Reshaping a helical minibinder against Aquaporin Z

The starting design was a 71-residue helical minibinder that lay with its second helix across its target, a sequence from Streptococcus Aquaporin Z.

Target sequence: MKEFLMEKIQTSQPYTNAELAWLLENIGHPVPAIRDELVYASFCHIFLEGLVTREQAQSLLQFSQETSPLSLESSTLK

Starting design: MSALEELKKELKTENEIKQLTFLLISSAIYPKASKKMRKRIKRDFYRAVNKSLKDKKLKRKLKRLMREEMN

Predicted complex (target, then binder):
Amino acid sequence: MKEFLMEKIQTSQPYTNAELAWLLENIGHPVPAIRDELVYASFCHIFLEGLVTREQAQSLLQFSQETSPLSLESSTLK
Amino acid sequence: MSALEELKKELKTENEIKQLTFLLISSAIYPKASKKMRKRIKRDFYRAVNKSLKDKKLKRKLKRLMREEMN
């Protein structure tokens, strides 16, 4: 998944729910190349170019609401 | 009622929902990011909000929330 998404940032293709879920799971990844250069860069790419559907944007918001504001990756916090 | 919950009531368009989602995701990454990346995250959010939203009241609320979460 990681290597696939690294290539996908160079495209303008829509993102699938599985790809978005993977990105969400890796928001707090300890490796900067993954956290900053892959995960953040992917979301930046997505939201600036509109590469998600209305339904996907709502799902992302729901994930943000269901997790602690401190962590989206592990649910080990509060 | 928190500032986040007040903003949710005002979000009507797909684009407004996307900006809140982008803020929440960015705020989760921000404390773990390098100093250089944290500056980029703030800049990218200000640009996205200013470019994509017309409601000045909503823009102020989002920018205020950003400062609280990424300070």

From that helix, binder Thr21, Phe22 and Ile25 gathered around target Phe47, while binder Leu20 and Leu24 rested on target Leu61. The third helix met target Tyr40, and the first reached target Gln65. All structures and binding changes described here were computed by modelling each variant, and none was measured.

The Lys8→Tyr/Leu20→Phe/Ala33→Gln/Ile41→Val variant of the first round was predicted to bind less strongly than the starting design. Binder Lys8 had lain against target Gln65, Leu20 against Leu61 and Ile41 against Tyr40, while Ala33 only grazed the target. The variant could not be placed reliably, so the loss could not be traced to any one substitution.

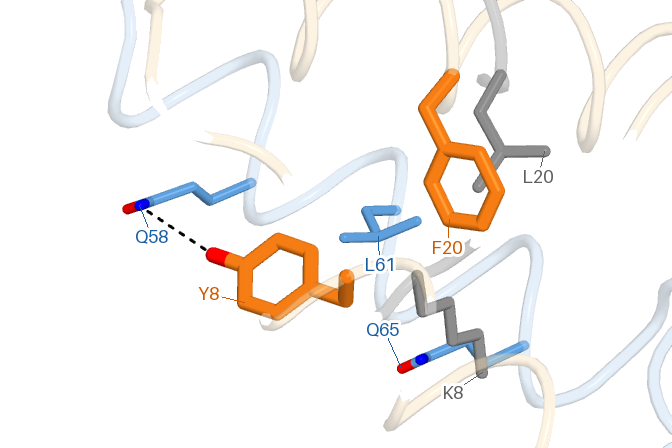
Lys8→Tyr and Leu20→Phe near target Gln58, Leu61 and Gln65, with old side chains gray, new ones orange and target residues blue. Only one of the repeated predictions is pictured each time, with dashes for its possible hydrogen bonds; some don't hold up in repeat predictions, and the text doesn't count them.

After Ala33→Glu/Arg40→Ile in round two, the binder was expected to bind far more loosely. Both positions had been marginal, binder Ala33 beside target Arg35 and Asp36, and binder Arg40 beside target Tyr40. No dependable complex emerged. Adding a negative charge and removing a positive one near target Asp36 and Glu37 may have been unfavorable, though the old contacts explained little.

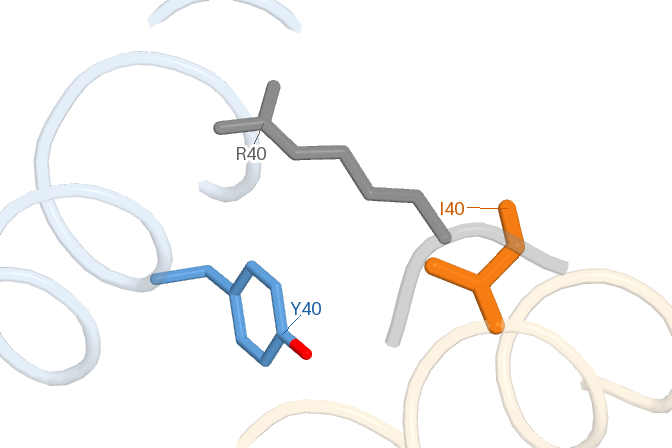
Arg40→Ile on the binder beside target Tyr40.

In round three's Phe22→Glu/Asp44→Ala variant, predicted recognition of the target was far poorer. Binder Phe22 had packed against target Tyr40, Cys44 and Phe47, and binder Asp44 had hydrogen-bonded to Tyr40. The new arrangement was uncertain, but a carboxylate is a poor substitute for a ring on a hydrophobic patch, and alanine's side chain cannot hydrogen-bond. Either change could have been costly.

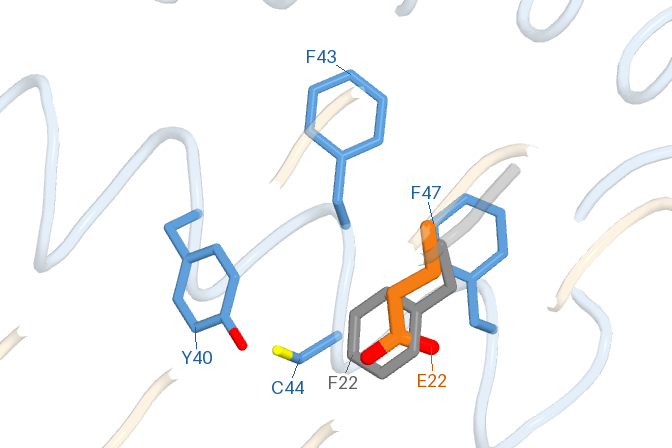
Phe22→Glu with target Tyr40, Phe43, Cys44 and Phe47.

Ile29→Met, applied in round four, yielded a binder predicted to be about equivalent to the starting design, which remained the best design so far. Isoleucine had touched target Ile27 and Tyr40. The longer methionine kept both and reached Arg35 and Val39 as well, without evident benefit.

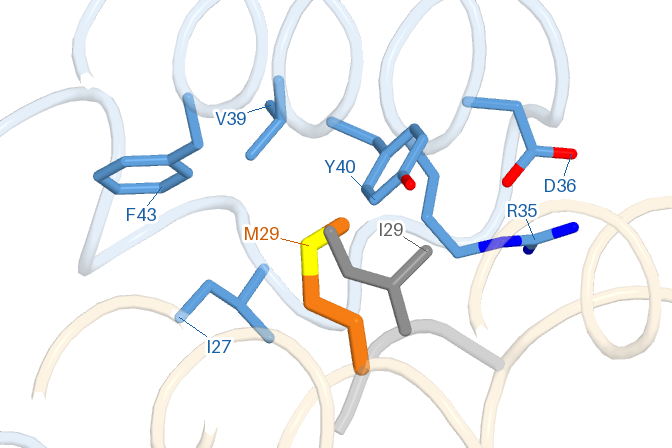
Ile29→Met among target Ile27, Arg35, Val39 and Tyr40.

Round five's Leu24→Ile variant was predicted to bind about as strongly and was not kept. The isomer preserved leucine's contacts with target Leu61 and Ser64 and added Leu70, while binder Leu4 met target Leu72. The site seemed to accept either branching pattern.

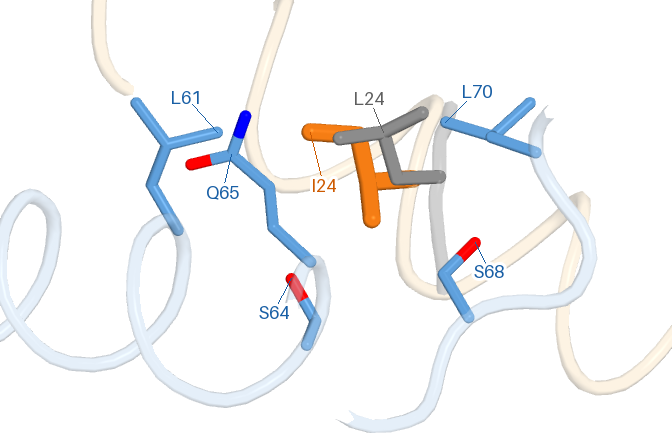
Leu24→Ile near target Leu61, Ser64 and Leu70.

After Ser2→Pro/Ala28→Gln in round six, the binder was expected to bind tighter, and this became the best design so far. Position 2 made no lasting contact before or after. On the second helix, Gln28 retained alanine's contact with target Ile27 and extended to Ser68, and elsewhere binder Arg40 formed a salt bridge with target Glu37. The longer polar side chain plausibly suited this partly polar edge, although the proline may also have contributed.

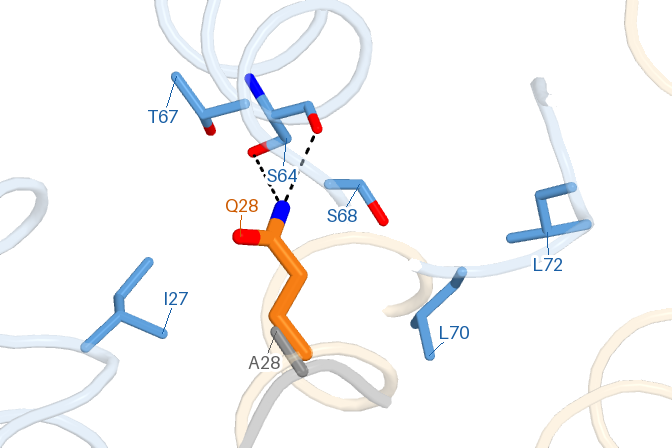
Ala28→Gln with target Ile27, Ser64, Thr67 and Ser68.

In the Lys12→Asp/Ile41→Trp variant of round seven, modelled recognition was far poorer than in the best design so far. Binder Lys12, in a loop, had only brushed target Arg54, whereas Ile41 had sat against target Tyr40. The model found no convincing placement. Tryptophan may have been too bulky there, but the charge reversal was not tested separately.

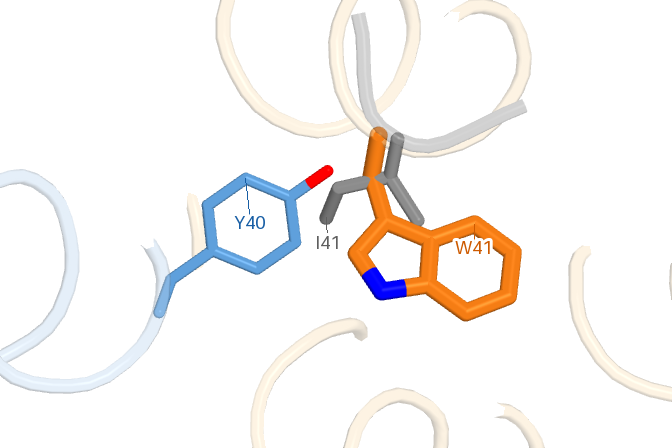
Ile41→Trp beside target Tyr40.

Lys8→His/Glu69→Ile, in round eight, yielded a binder expected to roughly match the best design so far, and it was set aside. Histidine gave up lysine's hydrogen bond and packing with target Gln65. On the fourth helix, Ile69 settled against target Leu70, which glutamate had hardly reached, while binder Gln28 lost Ile27 and Ser68. Gains and losses may have cancelled.

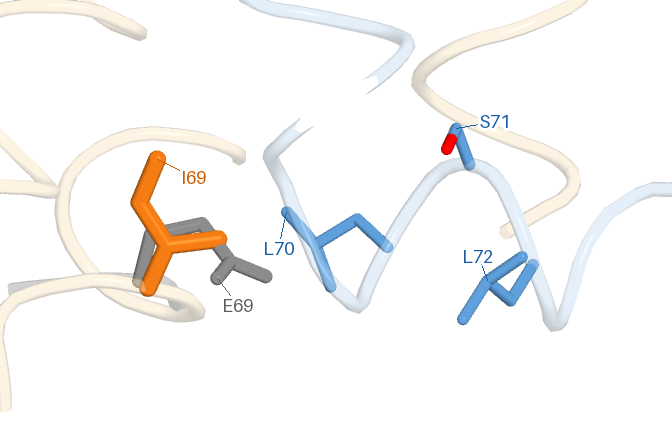
Glu69→Ile near target Leu70, Ser71 and Leu72.

The Lys18→Tyr variant of round nine was predicted to bind more strongly, and it was carried forward. In the preceding design, lysine had simply leaned on target Phe47. Tyrosine covered Phe47, Gly50, Val52 and Ala57 and hydrogen-bonded to the Val52 backbone, while binder Phe22 gained target Phe43. This lone substitution suggested that the site favored a broad ring with a polar tip, able to cover hydrophobic surface and pair with exposed backbone at once.

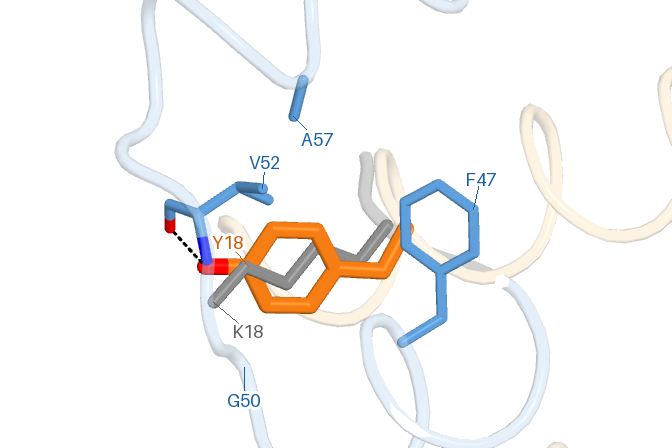
Lys18→Tyr among target Phe47, Gly50, Val52 and Ala57.

After Leu4→Phe/Glu14→Thr/Phe22→Tyr/Leu24→Gln in round ten, the binder's computed grip tightened again, and all four were kept. Phe4 added target Leu61 to leucine's contact with Gln65. Thr14 hydrogen-bonded to target Arg54, where glutamate had only packed. Tyr22 lost target Phe43 but held Tyr40, Cys44 and Phe47, adding a hydrogen bond to Tyr40. Gln24 lay on target Leu61 and Gln65, where leucine had touched Ser64, Gln65 and Leu70.

Nearby, binder Thr21 and Gln28 gained hydrogen bonds to the backbone of target Ala57 and Ser64, respectively. Better polar pairing around a preserved hydrophobic center was a reasonable explanation, but no single substitution could be credited.

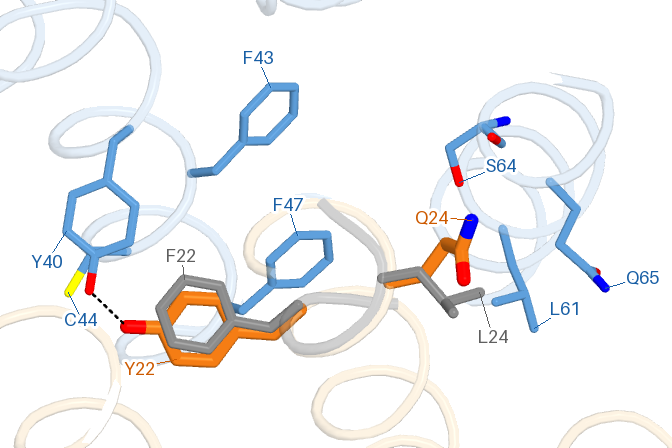
Phe22→Tyr and Leu24→Gln with target Tyr40, Cys44, Phe47, Leu61 and Gln65.

In round eleven's Tyr22→Pro/Asp44→Ser variant, predicted recognition was far poorer, and the design was dropped. Both original side chains had packed against target Tyr40 and hydrogen-bonded to it. No trustworthy structure resulted. Proline removed the aromatic ring and may have distorted the second helix, while serine may have been too short to replace aspartate.

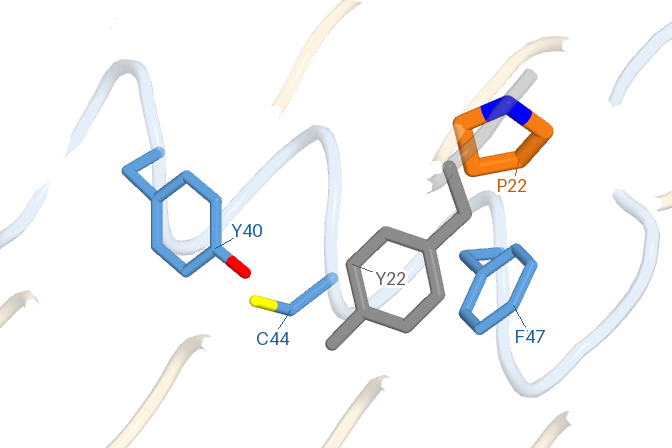
Tyr22→Pro with target Tyr40, Cys44 and Phe47.

Gln24→His/Lys32→Thr, applied in round twelve, yielded a binder predicted to be looser. His24 stayed on target Leu61 and hydrogen-bonded to the backbone of Leu61 and Phe63, but left Gln65, as did binder Phe4 and Glu5. Lys32 had packed on target Gly28 and Arg35 and hydrogen-bonded to Arg35 through backbone, whereas the shorter threonine made no steady contact. The new hydrogen bonds apparently did not repay these losses.

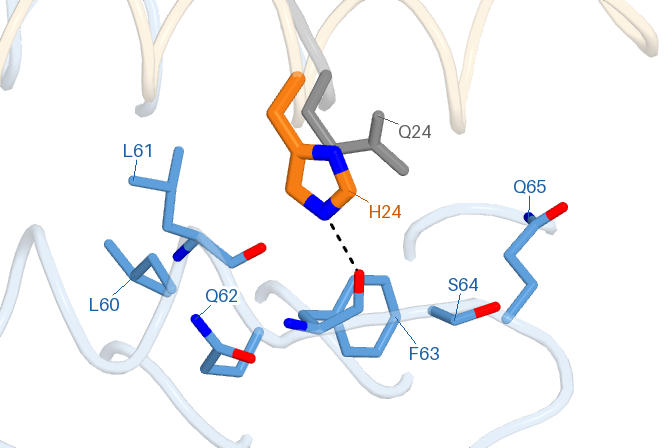
Gln24→His near target Leu61, Phe63 and Gln65.

The Gln19→Met variant of round thirteen was predicted to bind more strongly and became the best design so far. Glutamine had scarcely touched target Phe47, but methionine packed against it, and binder Ala48 came to rest on target Leu48. A flexible, nonpolar side chain presumably suited the aromatic ring better than an amide did.

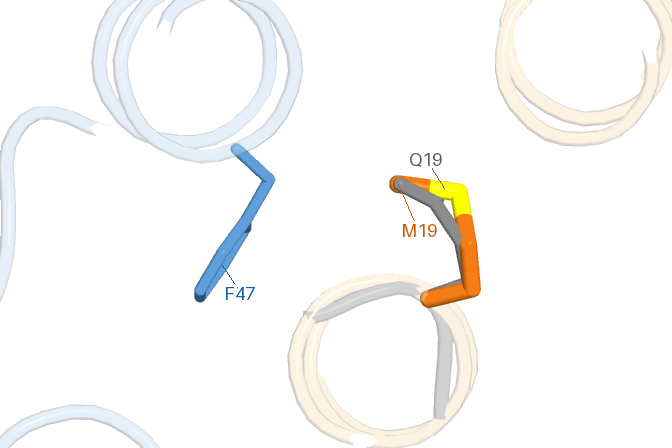
Gln19→Met beside target Phe47.

After Ile17→Met/Lys32→Asp in round fourteen, the binder was expected to bind far more loosely. Ile17 had touched target Arg54, Ala57 and Gln58, and methionine kept only Gln58. Asp32 barely reached target Arg35 despite its opposite charge. The binder shifted, making some new contacts, but Tyr18 lost its hydrogen bond to target Val52 and Thr21 left target Phe47. That disturbance of the center may explain the size of the drop, whichever substitution caused it.

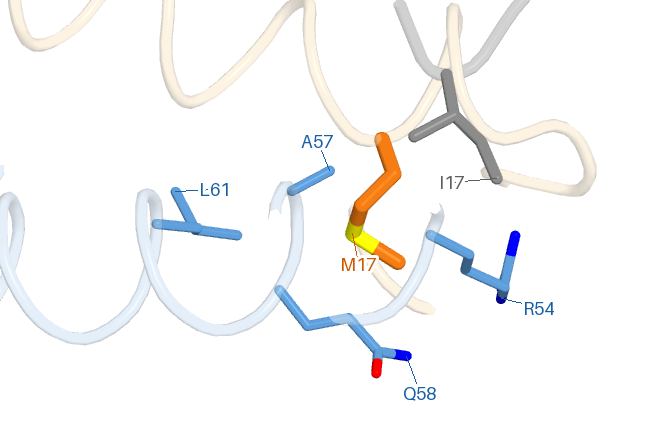
Ile17→Met with target Arg54, Ala57 and Gln58.

In the Asp44→Ile variant of round fifteen, modelled recognition was poorer. Isoleucine could not reproduce aspartate's hydrogen bond to target Tyr40 and made only glancing contact with Tyr40 and Cys44. Binder Met19, Arg40 and Ala48 also lost their hold on target Phe47, Glu37 and Leu48, respectively. Tested alone here, position 44 appeared to help seat the third helix, consistent with the declines in both earlier variants that replaced it.

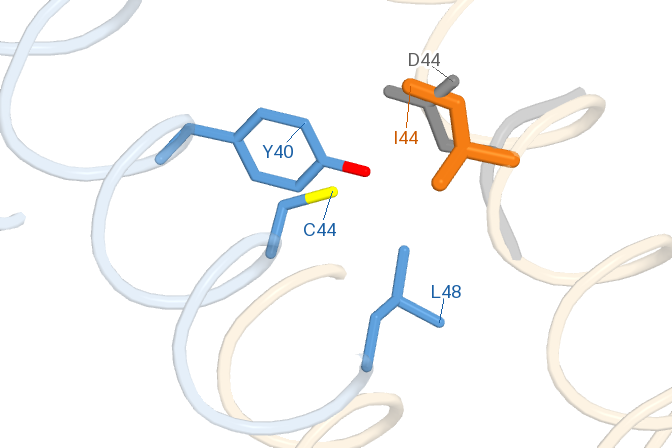
Asp44→Ile near target Tyr40, Cys44 and Leu48.

Lys8→Trp/Lys42→Arg, in round sixteen, yielded a binder predicted to be tighter, and both substitutions were kept. Lys8 had by then rested on target Leu61, and the larger indole covered both Leu61 and Gln62. Position 42 had no steady contact in either form. Binder Met1 and Ala3 gained backbone-to-backbone hydrogen bonds with target Ser74 and Leu72, respectively. Tryptophan may have helped settle the first helix, though its effect was not isolated.

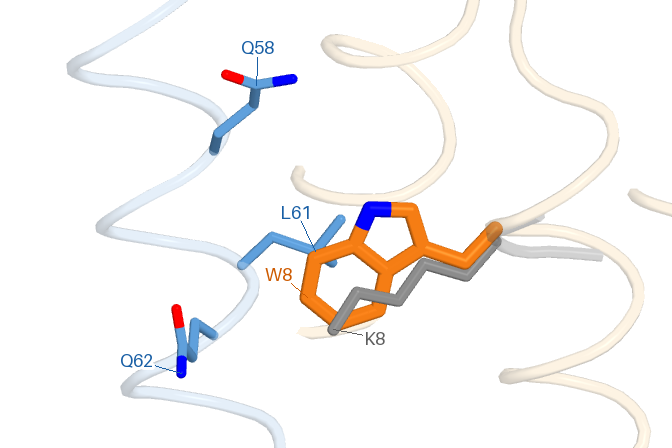
Lys8→Trp with target Gln58, Leu61 and Gln62, the old binder laid onto the new pose.

The Glu6→Leu/Glu69→Asp variant of round seventeen was predicted to bind less strongly. Leu6 kept glutamate's contact with target Ser74. Glu69 had come to pack on target Leu70 and hydrogen-bond to the Leu72 backbone, and the shorter aspartate barely reached either. Binder Ala3 also left target Ser74, and Met19 left Phe47. Lost reach was a plausible cause, although Leu6 could not be excluded.

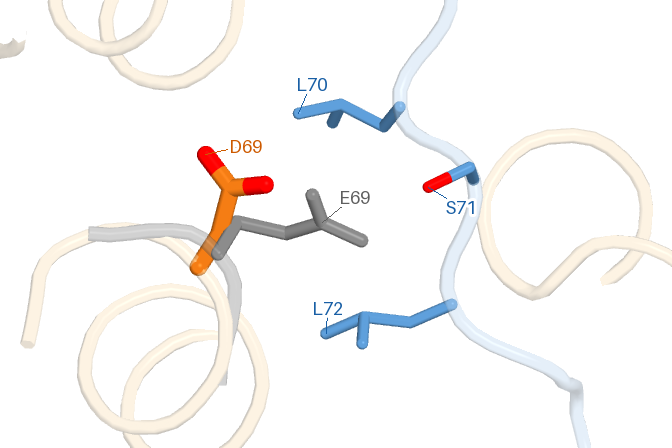
Glu69→Asp near target Leu70, Ser71 and Leu72.

The best design overall was the one from round sixteen, carrying Ser2→Pro/Leu4→Phe/Lys8→Trp/Glu14→Thr/Lys18→Tyr/Gln19→Met/Phe22→Tyr/Leu24→Gln/Ala28→Gln/Lys42→Arg. It was predicted to bind far more strongly than the starting design, with a confidently modelled interface.

Final design: MPAFEELWKELKTTNEIYMLTYLQISSQIYPKASKKMRKRIRRDFYRAVNKSLKDKKLKRKLKRLMREEMN

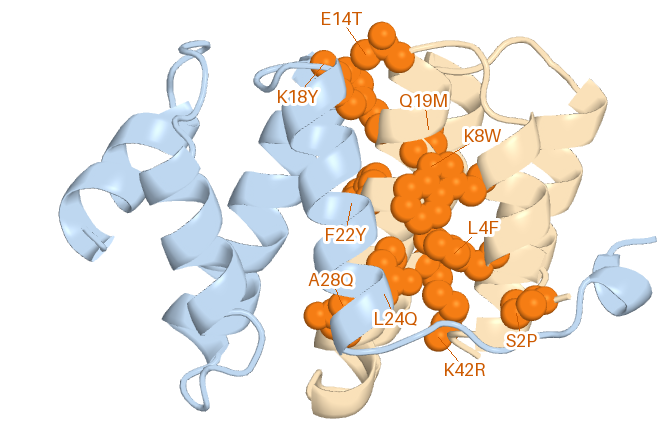
The whole final complex, with the target pale blue, the binder pale orange and side chains that differ from the start as orange spheres.

The predictions favored a binder that covered target Phe47 and Leu61 and paired with the polar groups around them. At Phe47, the clearest evidence supported tyrosine at binder position 18 and methionine at 19, alongside Thr21, Ile25 and an aromatic ring at 22. Target Tyr40 was served by packing from binder Ile41 and hydrogen bonds from Tyr22 and Asp44. Support from combined substitutions pointed to large aromatics at 4 and 8 over target Leu61, threonine at 14 by target Arg54, and glutamines at 24 and 28 to reach the backbone around target Ser64.

The predictions argued against replacing binder Asp44 with a side chain unable to keep its hydrogen bond. Less directly, they disfavored charge or proline at 22, great bulk at 41, exchanging Ile17, and shortening Lys32 or Glu69. Extra hydrophobic contact at 24 or 29 brought no predicted gain by itself.